# Antibody Fv substitutions against an Actinomycetes DUF3263 domain-containing protein

The target was a DUF3263 domain-containing protein from Actinomycetes.

Target sequence: MLTDDERALLAFERQWWRYAASKEDAIRVQFDMNATRYYQKLNTLLDKPDAMAEDPALVRRLQRVADSRSRARHQRGKRV

Starting Fv, numbered sequentially along each chain: VH: QVQLQESGPGLVKPSETLSLTCTVSGFSVKDAAIHWVRQAPGKGLEWLGVITGTGKAGYNTPFTSRLTISVDTSKNQFSLKLSSVTAADTAVYYCARPRVMPFAHWGQGTLVTVSS VL: EIVLTQSPDFQSVTPKEKVTITCRASQSVEKVLHWYQQKPDQSPKLLIKHASSLESGIPSRFSGSGSGTDFTLTINSLEAEDAATYYCQQFLLIPNTFGQGTKLEIK

A model of the two together, with the target as the first chain:
Amino acid sequence: MLTDDERALLAFERQWWRYAASKEDAIRVQFDMNATRYYQKLNTLLDKPDAMAEDPALVRRLQRVADSRSRARHQRGKRV
Amino acid sequence: QVQLQESGPGLVKPSETLSLTCTVSGFSVKDAAIHWVRQAPGKGLEWLGVITGTGKAGYNTPFTSRLTISVDTSKNQFSLKLSSVTAADTAVYYCARPRVMPFAHWGQGTLVTVSS
Amino acid sequence: EIVLTQSPDFQSVTPKEKVTITCRASQSVEKVLHWYQQKPDQSPKLLIKHASSLESGIPSRFSGSGSGTDFTLTINSLEAEDAATYYCQQFLLIPNTFGQGTKLEIK
């Protein structure tokens, strides 16, 4: 079962762009945490089967975004 | 332990600027957000706005022209200024801090009366 | 802006009775709805978070339920100390909003 905090992360991810221009600012405002801590919690949540069960479309979308960021970091991290 | 305490003058004259301070302790101001909520006598709670410890502020729509919220991280202080006050701005003013959305921590509140 | 409408505005209640307060949102807030208790001359106190989770230190006679647009705060076996005003709050969206309040008085 998902905790309240985990459900809140999914609820936020479904709709933050509808009212906020900056995701990082909205995270601080609503969760009282910086973006690093937030994404650490979000990425852990995305690996849980219960998250996929609750909102498969959202979780797949968030996983694709996370995979894309990881590939981009690896490309930039490769030194010349 | 998290603590929040509002302070400021109890009386402000109409048309002047109301100035309040929220002094905080027990947490890292840089990563935090502080919200301001007020309550007119006998009335409900009204959200005014928010500021992050990085200085990013947001205001409820009715207040965008009159309200300024700021932070001084070196003093662990958040400030609220409301300009051009009227009797309708008489209220108890609270600062509050969320914990994964709900306001888990509130100051004790400070009454501001707007009167000649 | 999400409007929260509480019912009733006021209720006079007898100790040990079950009390039910409702909060209706103008659009879905999922489970991001919280309940606060406020006694005269005090700051609000968090009772229920995320619709149904009891905040630490709050007596078990308080419970919350609901999701989406319709939410309920229940006090089982009301105590005299529960005389207070109760507010619901949504924080799914910014600006966050409060219901207008429900005042409970003891007969």

All structures and effects on binding were computed by a structure prediction model, not measured.

## Step 1: light Lys31Arg

The predicted grip of the light Lys31Arg variant on the target neither tightened nor loosened. The lysine had no stable contact, and the arginine only brought its positive charge near that of target Arg7. The starting design remained the parent sequence.

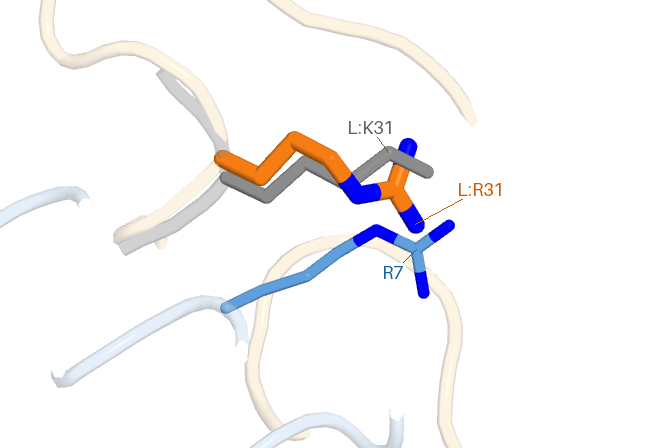
Light Lys31Arg beside target Arg7, with the old side chain gray, the new one orange and the target blue. Here and below, any dashes link polar atoms that lie close in one sampled model; only those that persist from model to model count as bonds in the text.

## Step 2: light Leu93Pro

After light Leu93Pro, the binder was predicted to bind as before. Proline kept the leucine's contact with target Tyr19 but not Gln15, and packing against target Asp25 and Val29 thinned elsewhere. A new hydrogen bond from the light Leu92 backbone to target Tyr19 may have compensated. The substitution was not kept.

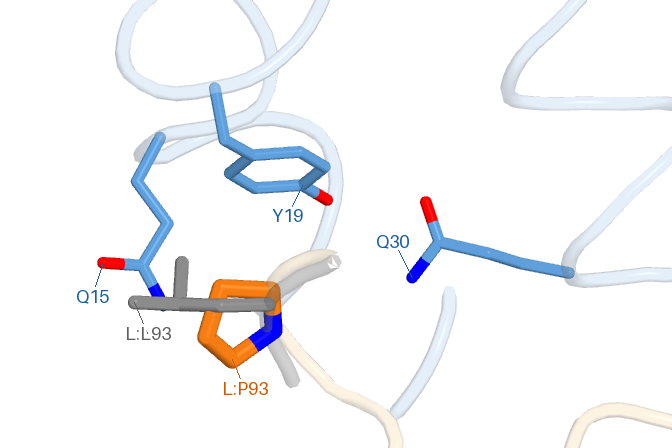
Light Leu93Pro with target Gln15, Tyr19 and Gln30.

## Step 3: heavy Lys30Trp and light Ser53Tyr

Per the model, this pair probably impaired recognition of the target. Light Tyr53 traded the serine's hydrogen bond to target Asp4 for packing against Asp4 and Arg7 and hydrogen bonds to Arg7 and the Leu2 backbone. Heavy Trp30, like the lysine, only grazed target Arg28. Light Lys49 gained a salt bridge to target Asp4, but reduced light-chain packing against target Ala11 and Gln15 perhaps outweighed the gains. Both substitutions were dropped.

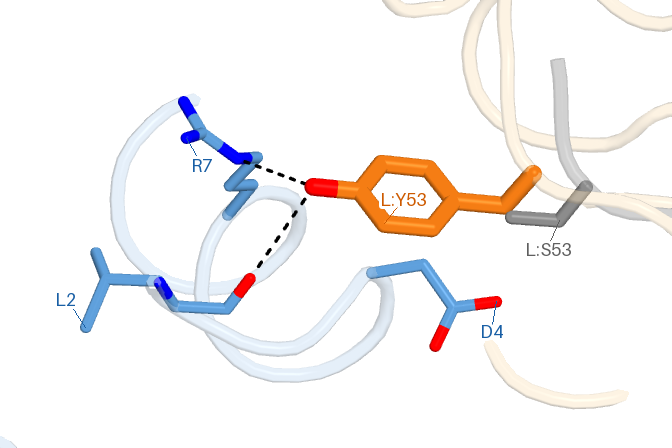
Light Ser53Tyr with target Leu2, Asp4 and Arg7.

## Step 4: heavy Lys56Asn/Gly58Leu and light Gln27Glu/Lys31Arg

This variant's modelled grip on the target tightened. Light Glu27 formed a salt bridge with target Arg18, where the neutral glutamine had made no lasting contact. Heavy Asn56 stayed against target Asp25, with a hydrogen bond replacing the lysine's salt bridge. Heavy position 58 remained out of contact, and light Arg31, which had made no difference alone, again lay near target Arg7. The new charge pair was a plausible cause, though it was not isolated. All four substitutions entered the parent sequence.

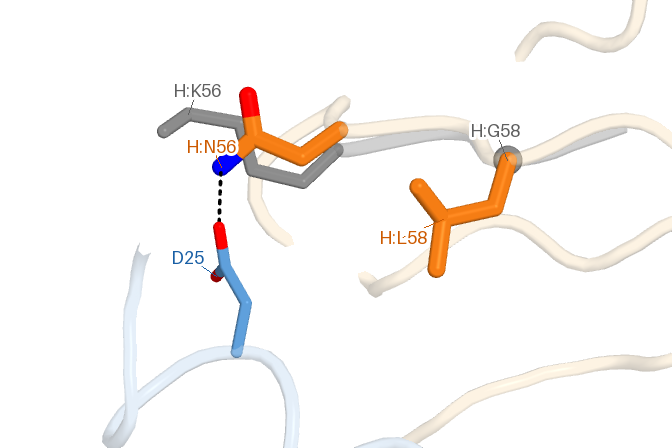
Heavy Lys56Asn/Gly58Leu with target Asp25.

## Step 5: light Asn96Pro

After light Asn96Pro, the binder was expected to bind tighter. Neither residue made a stable contact with the target, but light Glu30 gained a hydrogen bond to target Gln15. Proline restricts the backbone, so it may have held CDR-L3 in a favorable shape. It was carried forward.

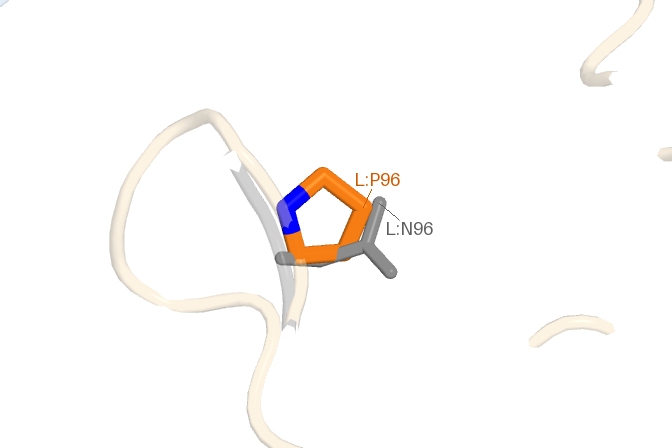
Light Asn96Pro, with no target residue near enough to draw.

## Step 6: heavy Val50Leu/Val100Ile and light Glu30Arg/Leu93Ile

The model suggested that these substitutions greatly impaired recognition. Light Glu30 had touched target Ala11, hydrogen-bonded to Gln15 and formed a salt bridge with Arg14. Arginine instead set a positive charge against target Arg14, a likely source of repulsion. Light Ile93 kept target Tyr19 but lost Gln15. Heavy Leu50 still met target Val29, and heavy Ile100 added target Met33 to Asp5 and Phe31. The parent sequence stood.

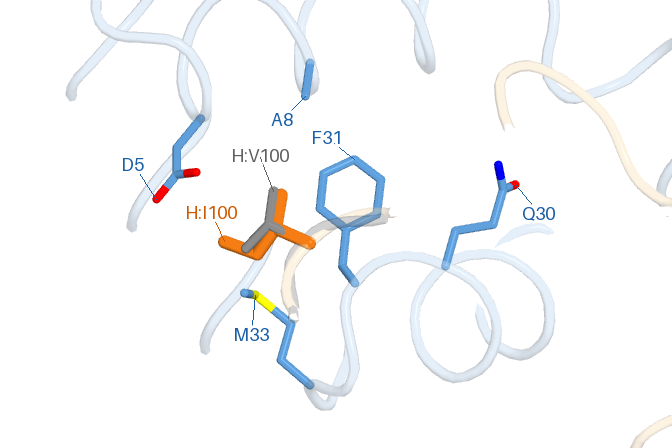
Heavy Val100Ile with target Asp5, Ala8, Gln30, Phe31 and Met33.

## Step 7: light Glu30Gln/Ser53Thr

The computed grip of the light Glu30Gln/Ser53Thr variant loosened. Light Gln30 hydrogen-bonded to target Arg14 and the Ala11 backbone, but lacked the salt bridge and the bond to target Gln15. Light Ile94 also lost target Tyr19. Since light Thr53 preserved the hydrogen bond to target Asp4, the missing charge seemed the likelier cause. Neither substitution was kept.

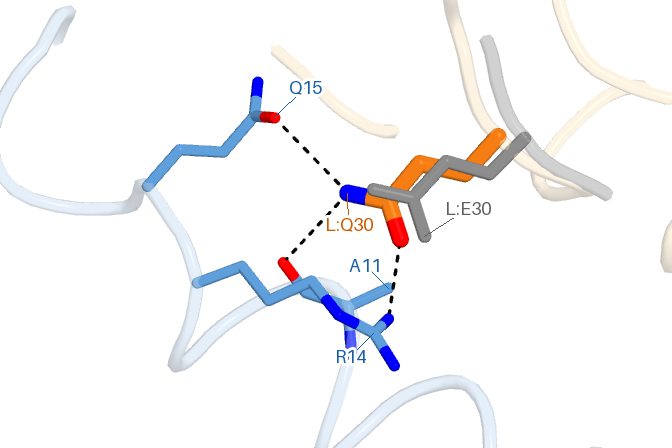
Light Glu30Gln with target Ala11, Arg14 and Gln15.

## Step 8: heavy Ala32Tyr/His35Tyr

After heavy Ala32Tyr/His35Tyr, binding was predicted to be far looser. Heavy Tyr32 rested against target Asp32, which alanine had only brushed, and heavy Tyr35 reproduced the histidine's contacts with target Val29. However, heavy Asp31 let go of target Asn34, and heavy Ala33 lost its backbone hydrogen bond to target Asp32. The larger rings may have displaced CDR-H1, and the pair was discarded.

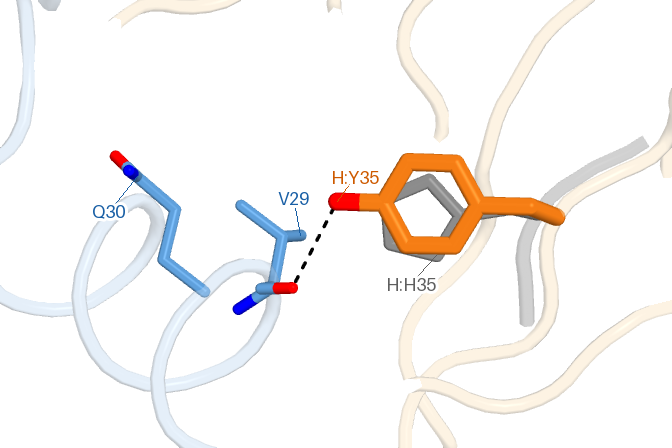
Heavy His35Tyr with target Val29 and Gln30.

## Step 9: light Glu27Gln/Glu30His

Per the model, light Glu27Gln/Glu30His probably impaired recognition severely. Light Gln27 no longer engaged target Arg18, and light His30 merely leaned against target Arg14. Heavy Asp31 also lost target Asn34. Removing the salt bridges to these arginines probably explained much of the decline. The parent sequence was unchanged.

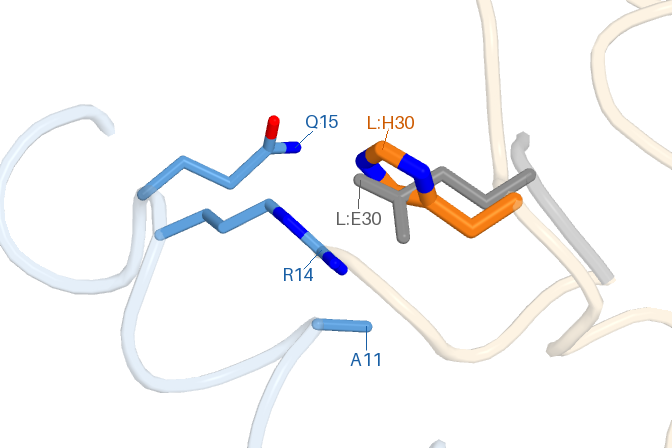
Light Glu30His with target Ala11, Arg14 and Gln15.

## Step 10: heavy Lys30Ser

The heavy Lys30Ser variant's predicted grip stayed about the same. Lysine had hardly reached target Arg28, whereas serine hydrogen-bonded to it through its own backbone. Heavy Thr54 also settled against that arginine, and heavy Asp31 made a backbone hydrogen bond with target Met33. The added contacts brought no clear benefit, and serine was not adopted.

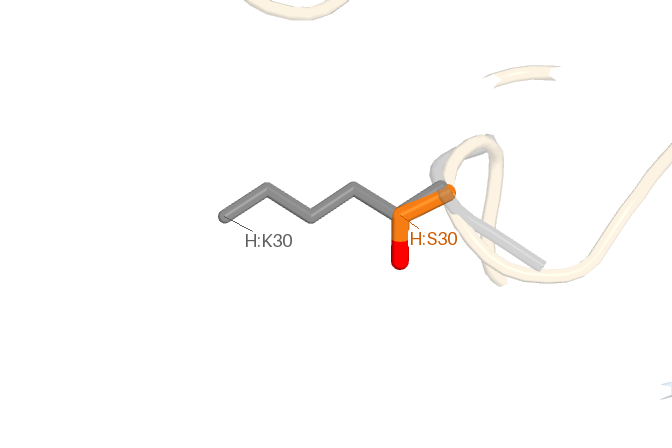
Heavy Lys30Ser, with no target residue near enough to draw.

## Step 11: heavy Pro98Gly and light Glu27Pro

After these two substitutions, the binder was expected to bind much more loosely. Light Pro27 gave up the salt bridge to target Arg18. Heavy Pro98 had skimmed target Val29, Gln30 and Asp32, while glycine skimmed only the last and may have made CDR-H3 too flexible. Heavy His35 also lost its hydrogen bond to target Val29, and light Ile94 its contact with target Tyr19. Neither was retained.

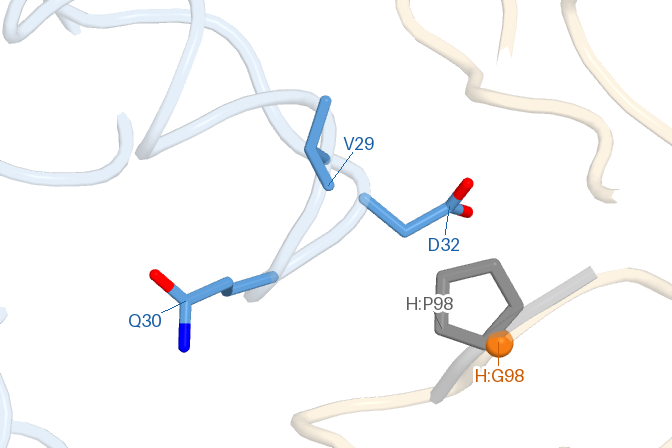
Heavy Pro98Gly with target Val29, Gln30 and Asp32.

## Step 12: heavy Lys30Ser/Thr54Lys/Val100Ser and light Glu30Ile

The model indicated that this set sharply impaired recognition. Heavy Ser100 hydrogen-bonded to target Asp5 but lost the valine's packing against Asp5 and Phe31. Heavy Lys54 put a positive charge near target Arg28, and light Ile30 touched target Arg14 without a salt bridge. Heavy Lys30Ser had been harmless alone, so the other three were likelier causes. The set was dropped.

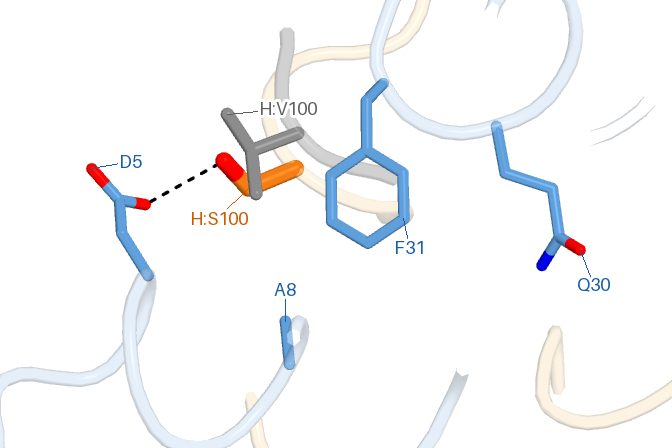
Heavy Val100Ser with target Asp5, Ala8, Gln30 and Phe31.

## Step 13: heavy Pro102Tyr and light Val32Met

The modelled grip of this variant tightened. Light Val32 had only grazed target Ala11, whereas the longer methionine lay against target Ala8, plausibly filling space above that small helical residue. Heavy position 102 made no stable contact before or after, although an indirect contribution could not be excluded. Both substitutions joined the parent sequence.

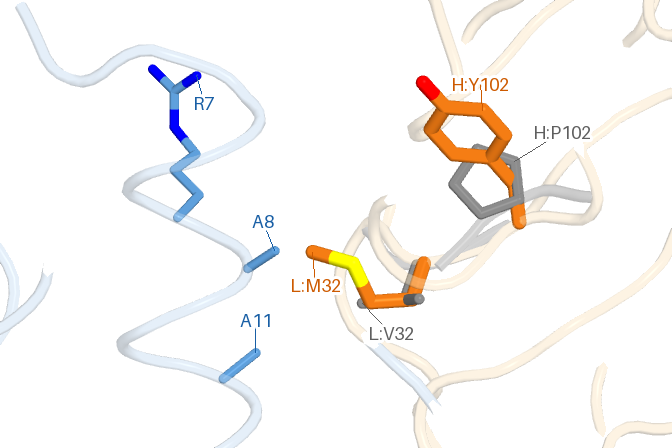
Light Val32Met and heavy Pro102Tyr with target Arg7, Ala8 and Ala11.

## Step 14: heavy Asp31Trp/Ala32Arg/Val50Leu and light Leu93Trp

After these substitutions, predicted binding was looser. Heavy Arg32 gained a salt bridge to target Asp32, and heavy Leu50 stayed against target Val29, but heavy Trp31 lost the aspartate's hold on target Asn34. Light Trp93 spread beyond target Gln15 and Tyr19 onto Arg18, perhaps explaining why that arginine's salt bridge with light Glu27 disappeared. None was carried forward.

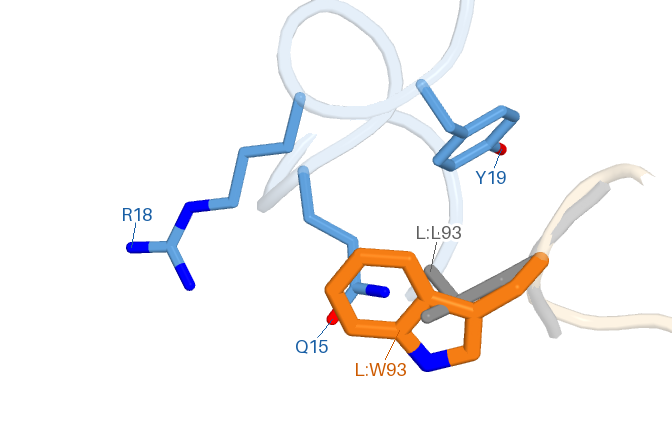
Light Leu93Trp with target Gln15, Arg18 and Tyr19.

## Step 15: heavy Asp31Arg/His35Ile and light Glu30Val/Ile94Met

Per the model, this combination probably caused a large loss of recognition. Heavy Ile35 and light Val30 could not make their predecessors' polar bonds to the target's Val29 backbone and Arg14, respectively, and fell out of contact. Heavy Arg31 exchanged target Asn34 for a backbone hydrogen bond to Arg28, while light Met94 kept target Tyr19 but lost Val29 and Gln30. No single cause could be assigned, and the parent sequence stood.

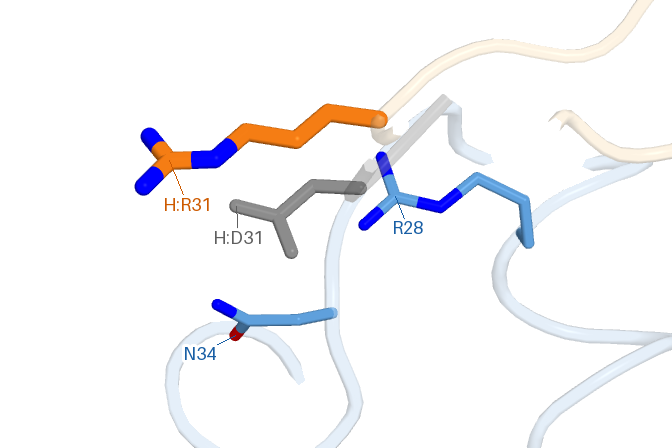
Heavy Asp31Arg with target Arg28 and Asn34.

## Step 16: light Leu92Asp

The computed grip of the light Leu92Asp variant loosened. Leucine had nestled against target Ala11 and Gln15 while its backbone hydrogen-bonded to target Tyr19 and Gln30. Aspartate offered only hydrogen bonds to target Gln15, suggesting that nonpolar packing helped seat this part of CDR-L3. Leucine was retained.

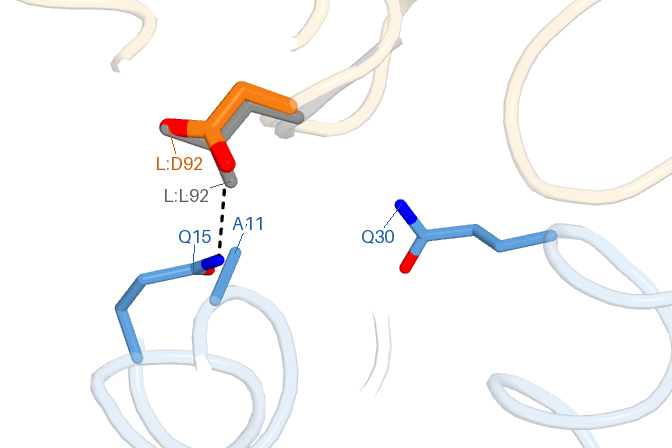
Light Leu92Asp with target Ala11, Gln15 and Gln30.

## Step 17: heavy Arg99Asn and light Ile94Gln

After this pair, the binder was expected to bind as before. Light Gln94 stayed against target Tyr19 and replaced packing against Val29 and Gln30 with a hydrogen bond to Gln30. Heavy position 99 remained marginal. Light Met32 gained target Arg7 and Ala11, possibly offsetting CDR-H1's lost bonds to target Arg28 and Asn34. The pair was not adopted.

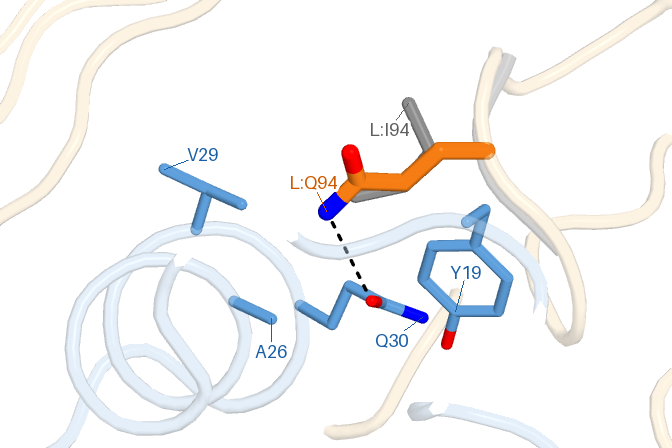
Light Ile94Gln with target Tyr19, Ala26, Val29 and Gln30.

## Step 18: light Met32Val/Leu92His

The model suggested that light Met32Val/Leu92His impaired recognition. The restored valine fell short of target Ala8. Histidine held target Gln15 but, like the earlier aspartate, lost Ala11, Tyr19 and Gln30. Either substitution could have been responsible, and neither was kept.

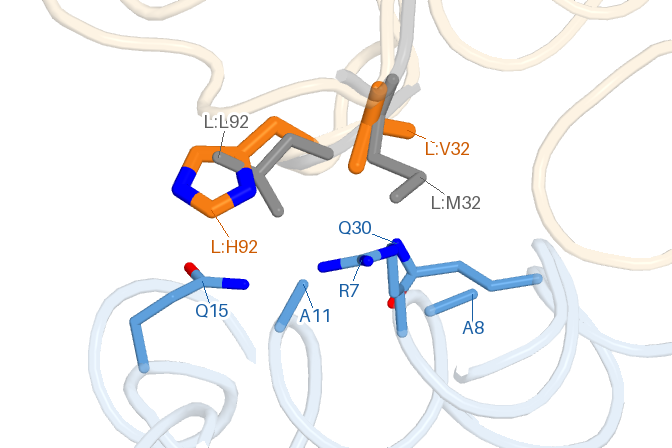
Light Met32Val/Leu92His with target Arg7, Ala8, Ala11, Gln15 and Gln30.

## Heavy Lys56Asn/Gly58Leu/Pro102Tyr and light Gln27Glu/Lys31Arg/Val32Met/Asn96Pro

The best design combined steps 4, 5 and 13. It had a confidently modelled interface and was predicted to bind far better than the starting Fv.

Final sequence: VH: QVQLQESGPGLVKPSETLSLTCTVSGFSVKDAAIHWVRQAPGKGLEWLGVITGTGNALYNTPFTSRLTISVDTSKNQFSLKLSSVTAADTAVYYCARPRVMYFAHWGQGTLVTVSS VL: EIVLTQSPDFQSVTPKEKVTITCRASESVERMLHWYQQKPDQSPKLLIKHASSLESGIPSRFSGSGSGTDFTLTINSLEAEDAATYYCQQFLLIPPTFGQGTKLEIK

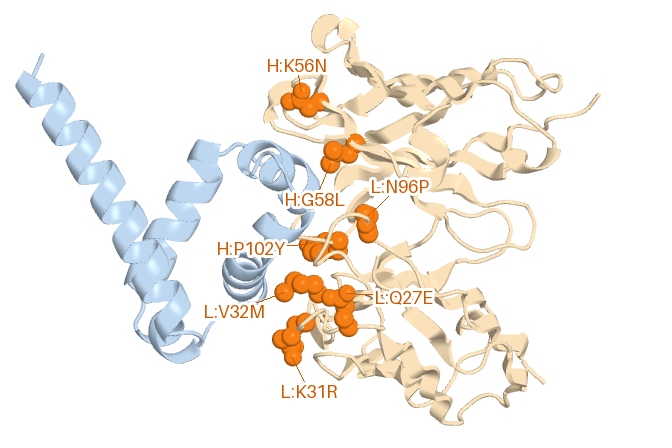
The final complex, with the target pale blue, the binder pale orange and the substituted side chains as orange spheres.

The predictions favored glutamates at light 27 and 30, opposite target Arg18 and Arg14. Every variant that replaced either fared worse, though always alongside other substitutions. They also favored nonpolar side chains along that helical face, with light Leu92 against target Ala11 and Gln15 and, less certainly, light Met32 against target Ala8. Light Pro96 was the only substitution shown to help on its own. Light 93 tolerated proline, and light 94 accepted glutamine within a pair.

On the heavy chain, the favored design placed hydrophobic Val50 against target Val29, and Val100 and Met101 against target Phe31. Polar contacts surrounded these: heavy His35 bonded to the target's Val29 backbone, heavy Asn56 to target Asp25, heavy Arg97 to target Asp32 and heavy Asp31 to target Asn34.

The predictions argued against a polar residue at light 92 and, from combined substitutions only, against neutral or positive residues at light 30, bulky replacements at heavy 31, 32 and 35, and glycine at heavy 98. Extra contacts generally did not make up for disturbing the existing salt bridges and backbone hydrogen bonds.